# A nanobody against a Rap1a/Tai family immunity protein from the Burkholderia cepacia complex

Target sequence: MKRLLVSAMTATVCAQALAADGNELYGWLTSADPMTQMRALGYVQGVLDQDHFSGEAEKFLVAKGAPASPMKHVCRPNGQTGQQIVDIVRRELEQHPEDRTEPGAQIVWSAFVTAFPCRS

Starting nanobody, numbered sequentially along the chain: QVQLVESGGGLVQAGGSLRLSCAASGYTFGIFAMGWYRQAPGKERELVAGITKIRGITYYADSVKGRFTISRDNAKNTVYLQMNSLKPEDTAVYYCAAIFSPFSGFGYWGQGTQVTVSS

Predicted starting complex, target first:
């Protein structure tokens, strides 16, 4: 006499895997495994690339009347190495362990906008 | 969903000060930044100031630098705008905003609070 509960409808589990937080990113950045270090570099470079494209898109939208974002963007000098990029993020996570539960992308962005702000 | 409630607006004489508050409630997880926009009659809404949750990184419009100070209380999900040396051109409806991504201008808006600066 057991009812199979159709009402145990689960939300579709197609929800994406959780984005890396600062703890996961720090583990990648401090790993001795070269493939894990390359994952960290790829993650960090992806965030920086997204900031660049978002900044260009914002300029276009603001020119068409959209309100500006309250966020500044990152203006990196040419010639930064992958190791330098990783080192900047590692230092941020080491100096601010209280932020490691935050999304990794926000931590990367915060580190770079602090180090290399665009002049407005 | 996020609810943003502004307070602290009003009428003030030029040279005076006001302090605006904006409290966020509801789904506040993942709020990246909060800030203030303003819209004067006949003008487009413009950014005034913003502050990030992480590291408290601030942004100010050139027209308010040195006069306005944004601050935040993360435990209360509240931001404040201290407005000093107010001018008649600061007269506007001030809107609180919450942003969930550094890569998007899309976010949540409050209903606004009127600030009127008489000359």
């Amino acid at each position: 006499m057991k009812r199979l509960l159709v009402s145990a409808m689960t939300a579709t589990v197609c929800a994406q895997a959780l984005a890396a937080d600062g703890n996961e990113l720090y583990g990648w950045l401090t790993s001795a495994d070269p493939m894990t270090q390359m994952r960290a570099l790829g993650y960090v470079q992806g965030v920086l690339d997204q900031d660049h494209f978002s900044g260009e898109a914002e300029k276009f939208l603001v020119a068409k009347g959209a309100p500006a974002s309250p966020m500044k963007h990152v203006c990196r000098p040419n010639g930064q190495t992958g190791q330098q990029i990783v080192d900047i993020v590692r230092r941020e996570l080491e100096q601010h362990p209280e932020d490691r539960t935050e999304p990794g992308a926000q931590i990367v962005w915060s580190a770079f906008v602090t180090a290399f702000p665009c002049r407005s | 969903q996020v609810q943003l409630v502004e307070s602290g607006g009003g009428l003030v004489q030029a040279g005076g000060s006001l302090r605006l508050s904006c409290a966020a409630s509801g789904y506040t997880f993942g709020i990246f930044a909060m800030g203030w926009y303003r819209q004067a009659p006949g003008k487009e809404r413009e950014l005034v100031a913003g502050i990030t949750k992480i590291r408290g990184i601030t942004y100010y419009a050139d027209s308010v630098k040195g006069r306005f100070t944004i601050s935040r209380d993360n435990a209360k999900n509240t931001v404040y705008l201290q407005m000093n040396s107010l001018k008649p051109e600061d007269t506007a409806v001030y809107y609180c905003a919450a942003i969930f991504s550094p890569f998007s201008g899309f976010g949540y808006w409050g209903q606004g609070t009127q600030v009127t600066v008489s000359s």

All structures and binding changes described here were computed, and none was checked by measurement.

## CDR1, CDR2 and the surface around target Met71

The first swap was T52A, in CDR2, where the binder's Thr52 lay against target Met71 and Trp109. Predicted affinity rose sharply, and this variant became the template. Ala52 kept both partners, and the binder's Ile57 reached target Trp109 and Thr114. Removing a branched, polar side chain probably let the hydrophobic surfaces fit together better.

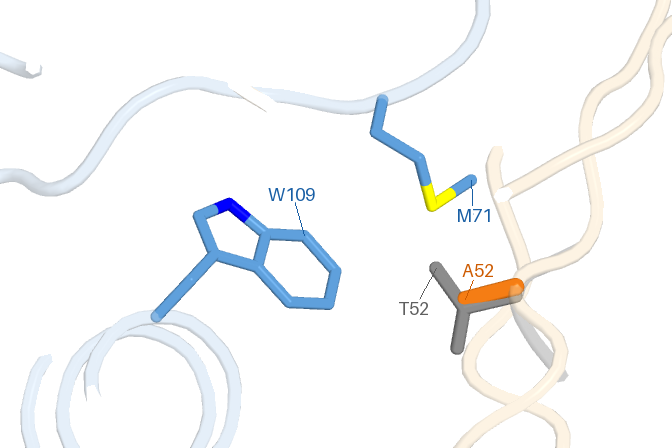
T52A beside target Met71 and Trp109, with the old side chain gray, the new one orange and target residues blue. Dashes in these pictures mark polar contacts in a single prediction; some don't hold up in repeat predictions, and the text doesn't count them.

F32S replaced a CDR1 ring that rested on target Met71, Gln106 and Trp109. The swap was predicted to weaken binding greatly. Ser32 reached only Gln106, apparently being too small and polar to cover the methionine and tryptophan.

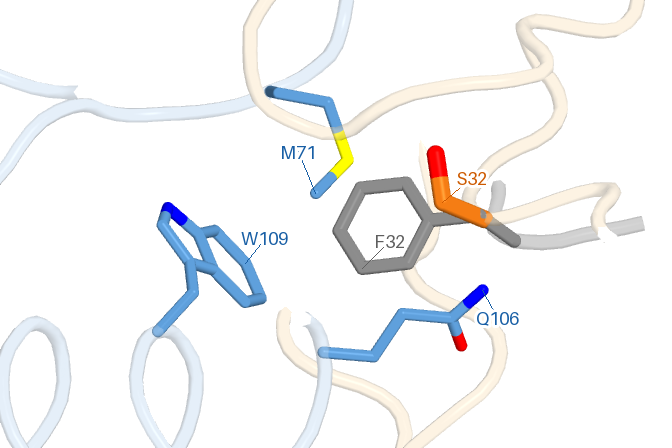
F32S with target Met71, Gln106 and Trp109.

Gly35, also in CDR1, only grazed target Pro70 before the swap G35R. This variant was inferior to the template by the score. Arg35 made scant contact with target Met71, the binder shifted, and its framework Tyr37 lost a hydrogen bond to the target's Ala68 backbone. The long, charged side chain probably could not fit the original arrangement.

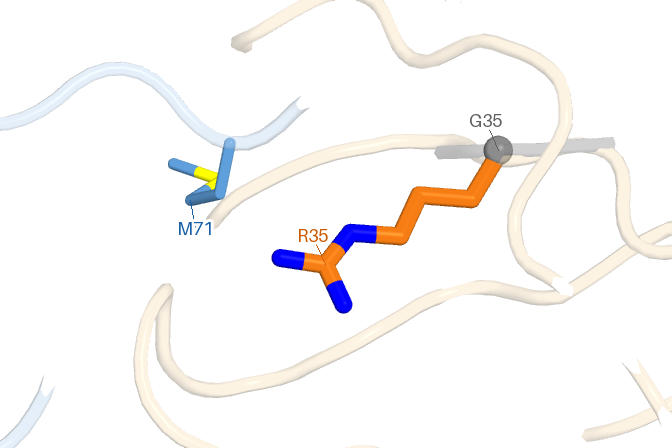
G35R near target Met71, with the old binder laid onto the new pose.

The next variant combined F32L, at the ring contacting target Met71, Gln106 and Trp109, with F106V, at a CDR3 ring lying along target Pro67, Ala68 and Ser69. The predicted effect was strongly negative. Leu32 retained only Gln106, and Val106 had no steady partner. Either loss of aromatic surface could have been responsible.

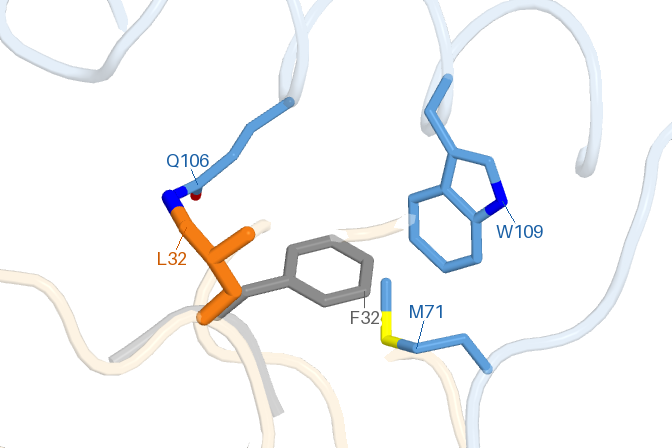
F32L with target Met71, Gln106 and Trp109.

## CDR1, CDR2 and the target's polar and helical surfaces

F29Y added a hydroxyl to a CDR1 ring that just brushed target Thr101. Predicted affinity stayed about level, and the template was kept. Tyr29 hydrogen-bonded to the Thr101 backbone and touched target Pro103, but such peripheral bonds may do little more than replace bonds to water.

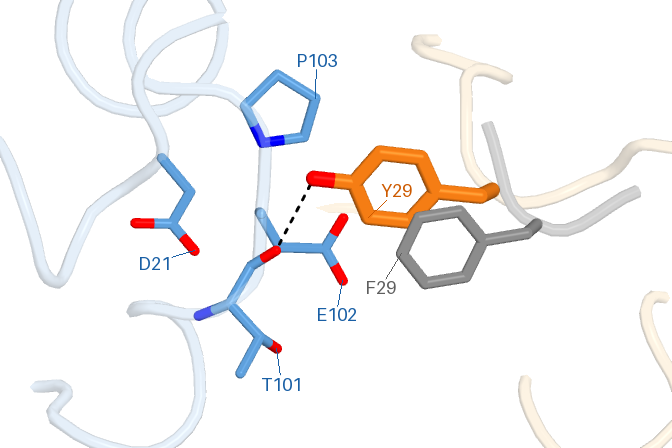
F29Y with target Asp21, Thr101, Glu102 and Pro103.

In CDR2, R55Y exchanged an arginine that formed a salt bridge with target Glu92 and both hydrogen-bonded to and leaned on His96. The variant was far inferior by the score. No reliable pose emerged, so its contacts were unknown, although a neutral tyrosine could not have supplied the charge pairing.

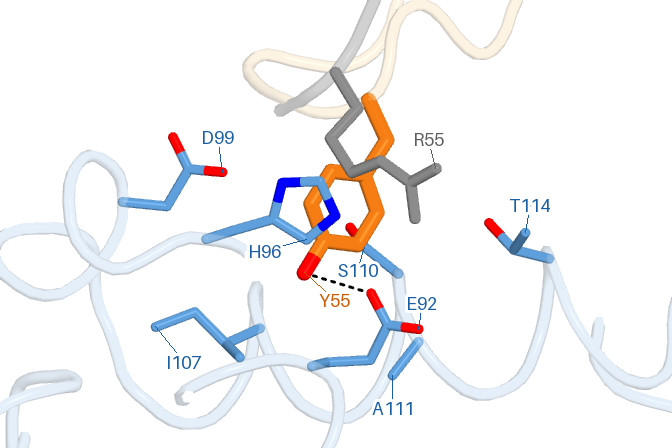
R55Y with target residues including Glu92, His96 and Asp99.

F32P returned to the binder's ring on target Met71, Gln106 and Trp109. It was predicted to destabilize the complex severely. The pose moved, and Pro32 touched only Gln106. Proline may also have distorted the loop, but serine, leucine and proline all missed Met71 and Trp109, suggesting that the reach of the aromatic ring mattered.

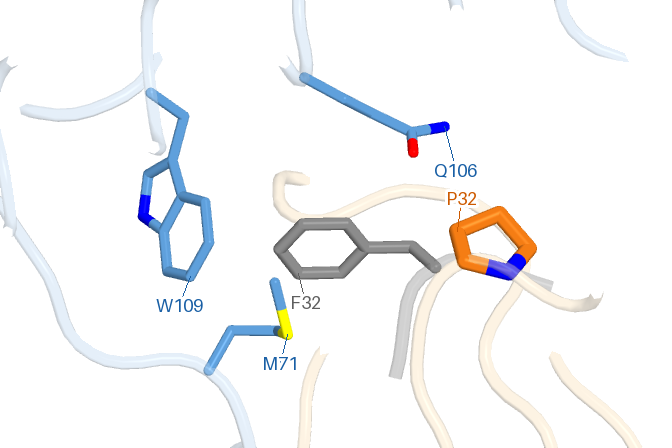
F32P with target Met71, Gln106 and Trp109.

F29S and K53N were made together. The binder's Phe29 had skimmed target Thr101, while its Lys53 in CDR2 had formed a salt bridge with target Glu102. The pair was predicted to strengthen binding and was carried into the template. Ser29 made no lasting contact, Asn53 hydrogen-bonded to target Glu102 and Gln106, and the binder's Arg55 gained a salt bridge with target Asp99. A short amide plausibly suited this polar patch, though neither swap was tested alone.

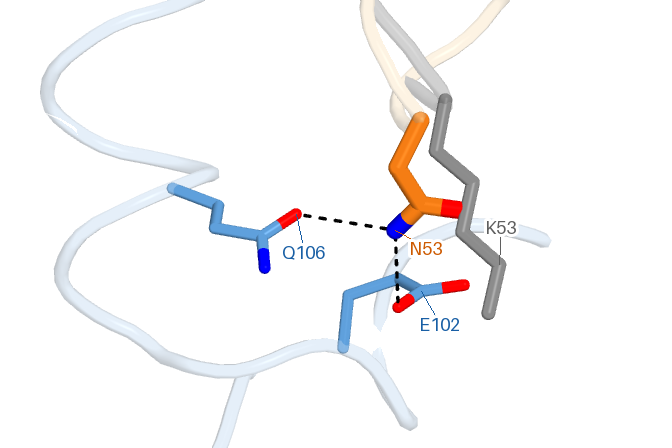
K53N with target Glu102 and Gln106.

## The target loop around Pro70

Y59W and I99W enlarged the binder's Tyr59 in CDR2, which touched target Lys72, and Ile99 in CDR3, which touched target Pro70. Predicted affinity fell steeply. Trp59 spread across target Pro70, Met71 and Lys72, hydrogen-bonding to the Pro70 backbone, and Trp99 stayed on Pro70. However, the binder's Tyr37 parted from target Pro67 and its Ala52 from Met71. One or both large rings may have displaced the existing fit.

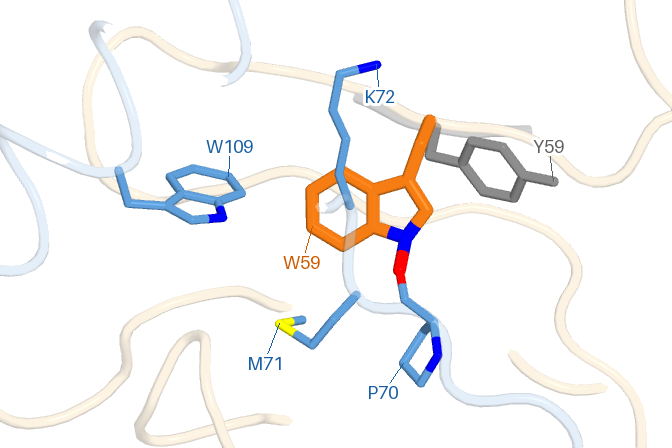
Y59W with target Pro70, Met71, Lys72 and Trp109.

Another variant paired G50N, at a CDR2 glycine in faint contact with target Pro70 and Met71, with I99V, at the isoleucine on Pro70. The predicted effect was heavily negative. The binder could not be placed with confidence, leaving the cause uncertain. Crowding by a new side chain at position 50 was one possibility.

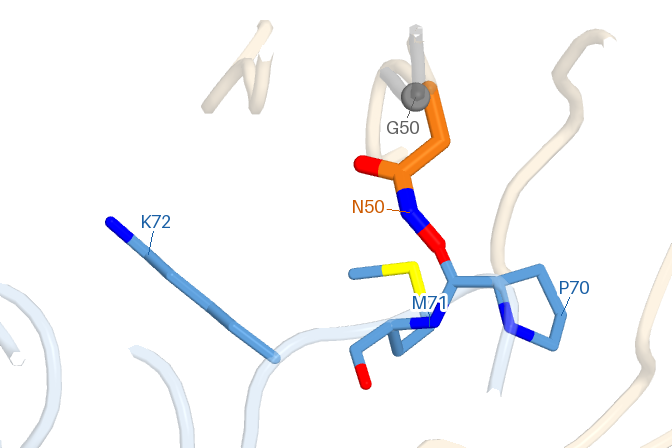
G50N with target Pro70, Met71 and Lys72.

I99N changed only the binder's isoleucine on target Pro70. The score was essentially unchanged, and the template remained. Asn99 still touched the proline, while the binder's Ile57 and Tyr59 gained target Met71 and its Phe106 lost Pro67 and Ala68. Position 99 apparently did not require a hydrophobic residue.

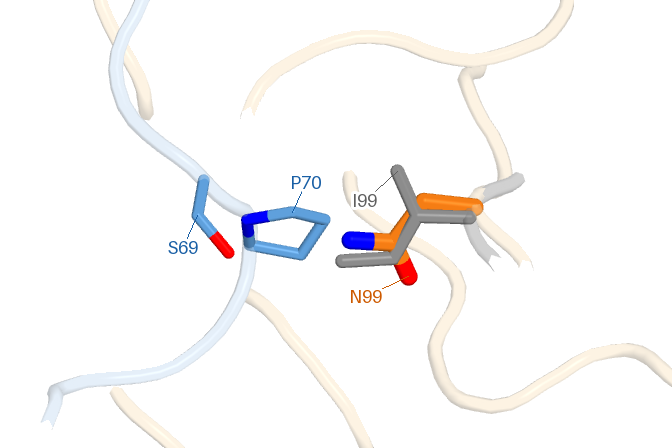
I99N with target Ser69 and Pro70.

G107L put a side chain on a CDR3 glycine that had no consistent target contact. The swap was predicted to stabilize the complex, and the variant became the template. Leu107 settled against target Pro67 and Pro70. Covering these nonpolar rings probably outweighed the contacts lost elsewhere, including that between the binder's Phe106 and Pro67.

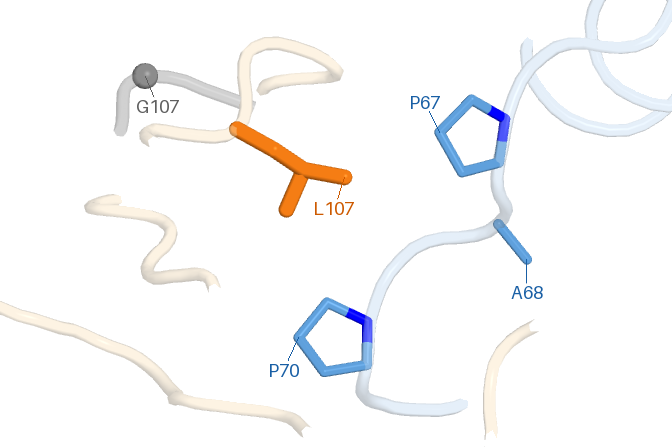
G107L with target Pro67, Ala68 and Pro70, the old binder laid onto the new pose.

## The target helices and the neighboring CDR3 contacts

I54N altered a CDR2 isoleucine that lay against target Glu102, Gln106 and Ser110. Binding was predicted to weaken substantially. Asn54 kept Gln106 and hydrogen-bonded to Ser110, but the binder's Asn53 lost its hydrogen bonds and its Arg55 lost the bridge to target Asp99. The isoleucine had probably held its polar neighbors in register.

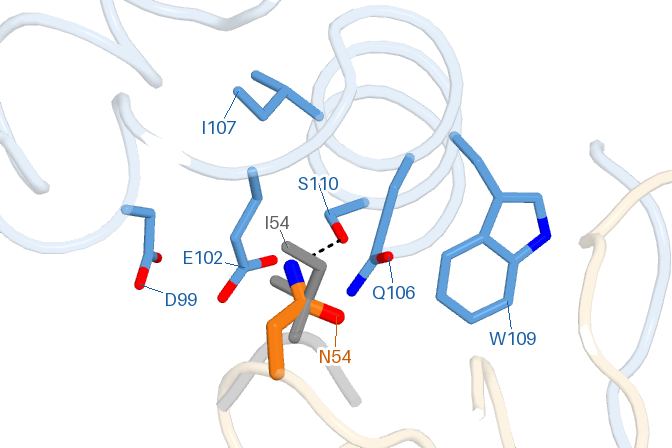
I54N with target residues including Asp99, Glu102, Gln106 and Ser110.

In CDR3, P102M replaced a proline resting on target Trp109. The predicted effect was neutral, so the swap was not kept. Met102 touched target Ala105 and Gln106 as well as Trp109. The extra surface may have been offset by the cost of ordering a more flexible residue.

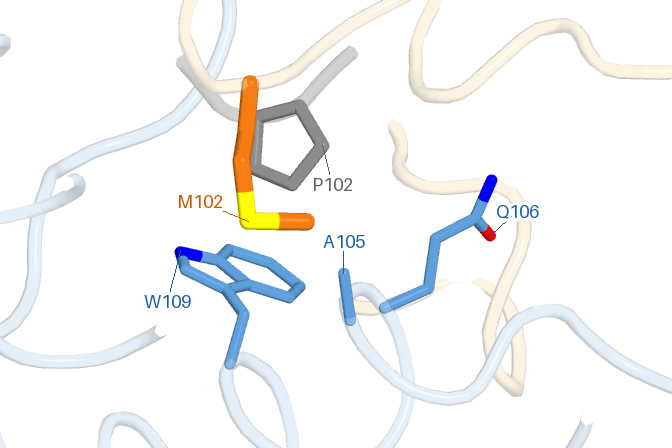
P102M with target Ala105, Gln106 and Trp109.

F103M changed the adjacent ring, which contacted target Val47, Gln50, Asp51 and Ala105 while its backbone hydrogen-bonded to Ser54. Predicted affinity hardly moved, and the template stood. Met103 preserved all of these except Ala105, suggesting that a long hydrophobic side chain could stand in for the ring.

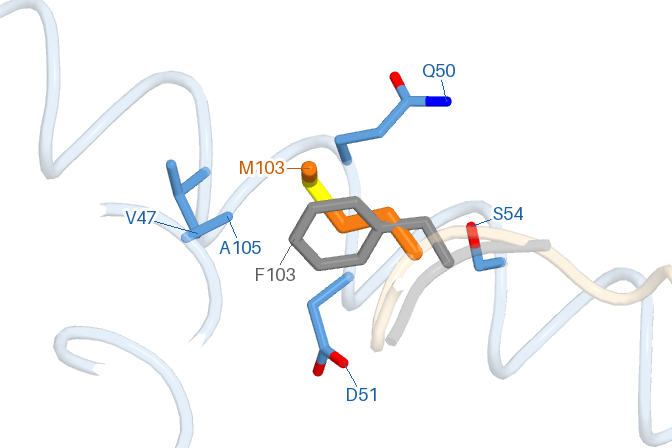
F103M with target Val47, Gln50, Asp51, Ser54 and Ala105.

I99F introduced a ring where the binder's isoleucine met target Pro70. Predicted affinity fell by a wide margin. Phe99 added target Ser69, but the binder's Leu107 lost Pro67, its Phe103 lost Ala105, and its Arg55 lost Asp99. Since the smaller asparagine had been tolerated, excess bulk was the likely problem, consistent with the variant containing Trp99.

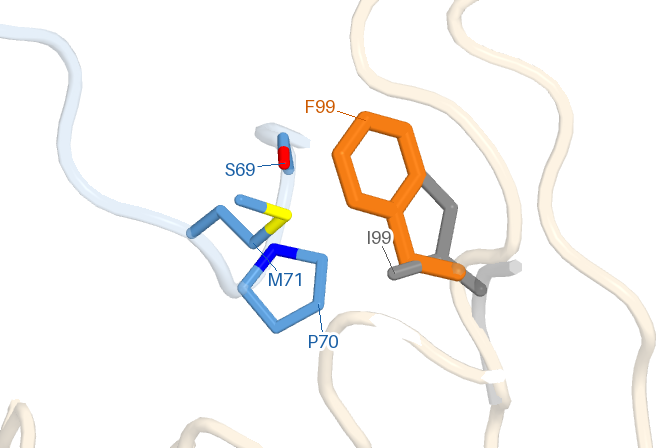
I99F with target Ser69, Pro70 and Met71.

N53R was combined with F103V. The binder's Asn53 had hydrogen-bonded to target Glu102 and Gln106, and its Phe103 had contacted target Val47, Gln50, Asp51, Ser54 and Ala105. The pair was predicted to weaken binding. Arg53 formed a salt bridge with Glu102 but missed Gln106, Val103 fell short of Val47 and Ala105, and the bridge from the binder's Arg55 to target Asp99 disappeared. Either swap could have contributed.

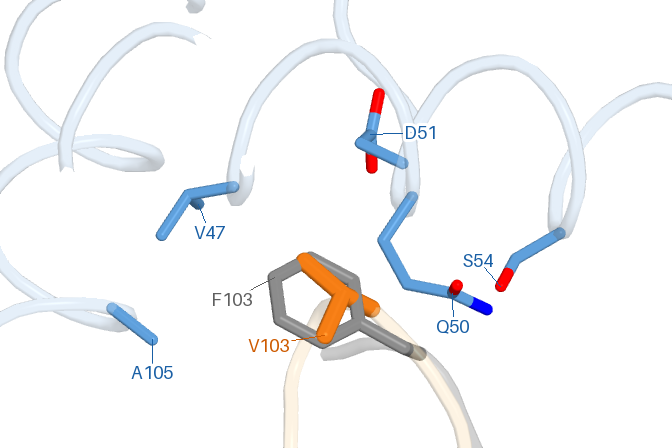
F103V with target Val47, Gln50, Asp51, Ser54 and Ala105.

## The whole interface

The best design carried F29S, T52A, K53N and G107L. It was far superior to the starting nanobody by the score, and its interface was modelled with confidence.

Final sequence: QVQLVESGGGLVQAGGSLRLSCAASGYTSGIFAMGWYRQAPGKERELVAGIANIRGITYYADSVKGRFTISRDNAKNTVYLQMNSLKPEDTAVYYCAAIFSPFSGFLYWGQGTQVTVSS

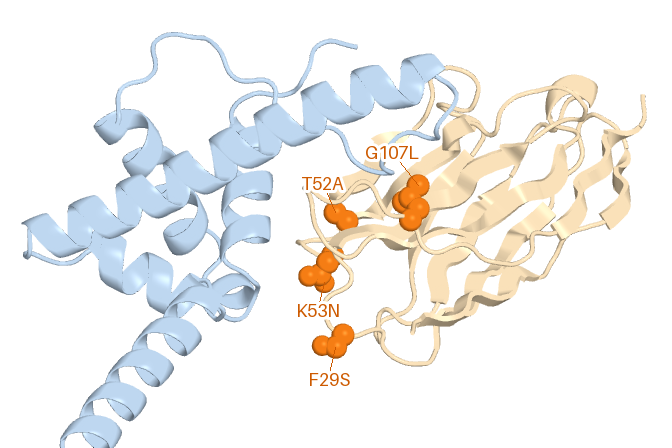
The final complex, with the target pale blue, the binder pale orange and the changed side chains as orange spheres.

The predictions favored close hydrophobic cover of target Met71 and Trp109, supplied by an aromatic ring at binder position 32 and a small alanine at 52. Along the target loop, they favored leucine at binder position 107 against Pro67 and Pro70, with a medium-sized residue at 99. Binder position 103 accepted phenylalanine or methionine, both long enough to reach target Val47.

On the polar side, the favored binder had Arg55 facing target Glu92 and Asp99, hydrophobic Ile54 beside it, and Asn53 bonding to target Glu102 and Gln106, although Asn53 was only introduced together with Ser29.

The predictions argued against shrinking the binder's Phe32, making Ile54 polar, replacing Arg55 with tyrosine, or putting bulky residues at 35 and 99, and less certainly against filling position 50. Added contacts gave no predicted benefit when they came at the cost of the interactions that anchored the binder.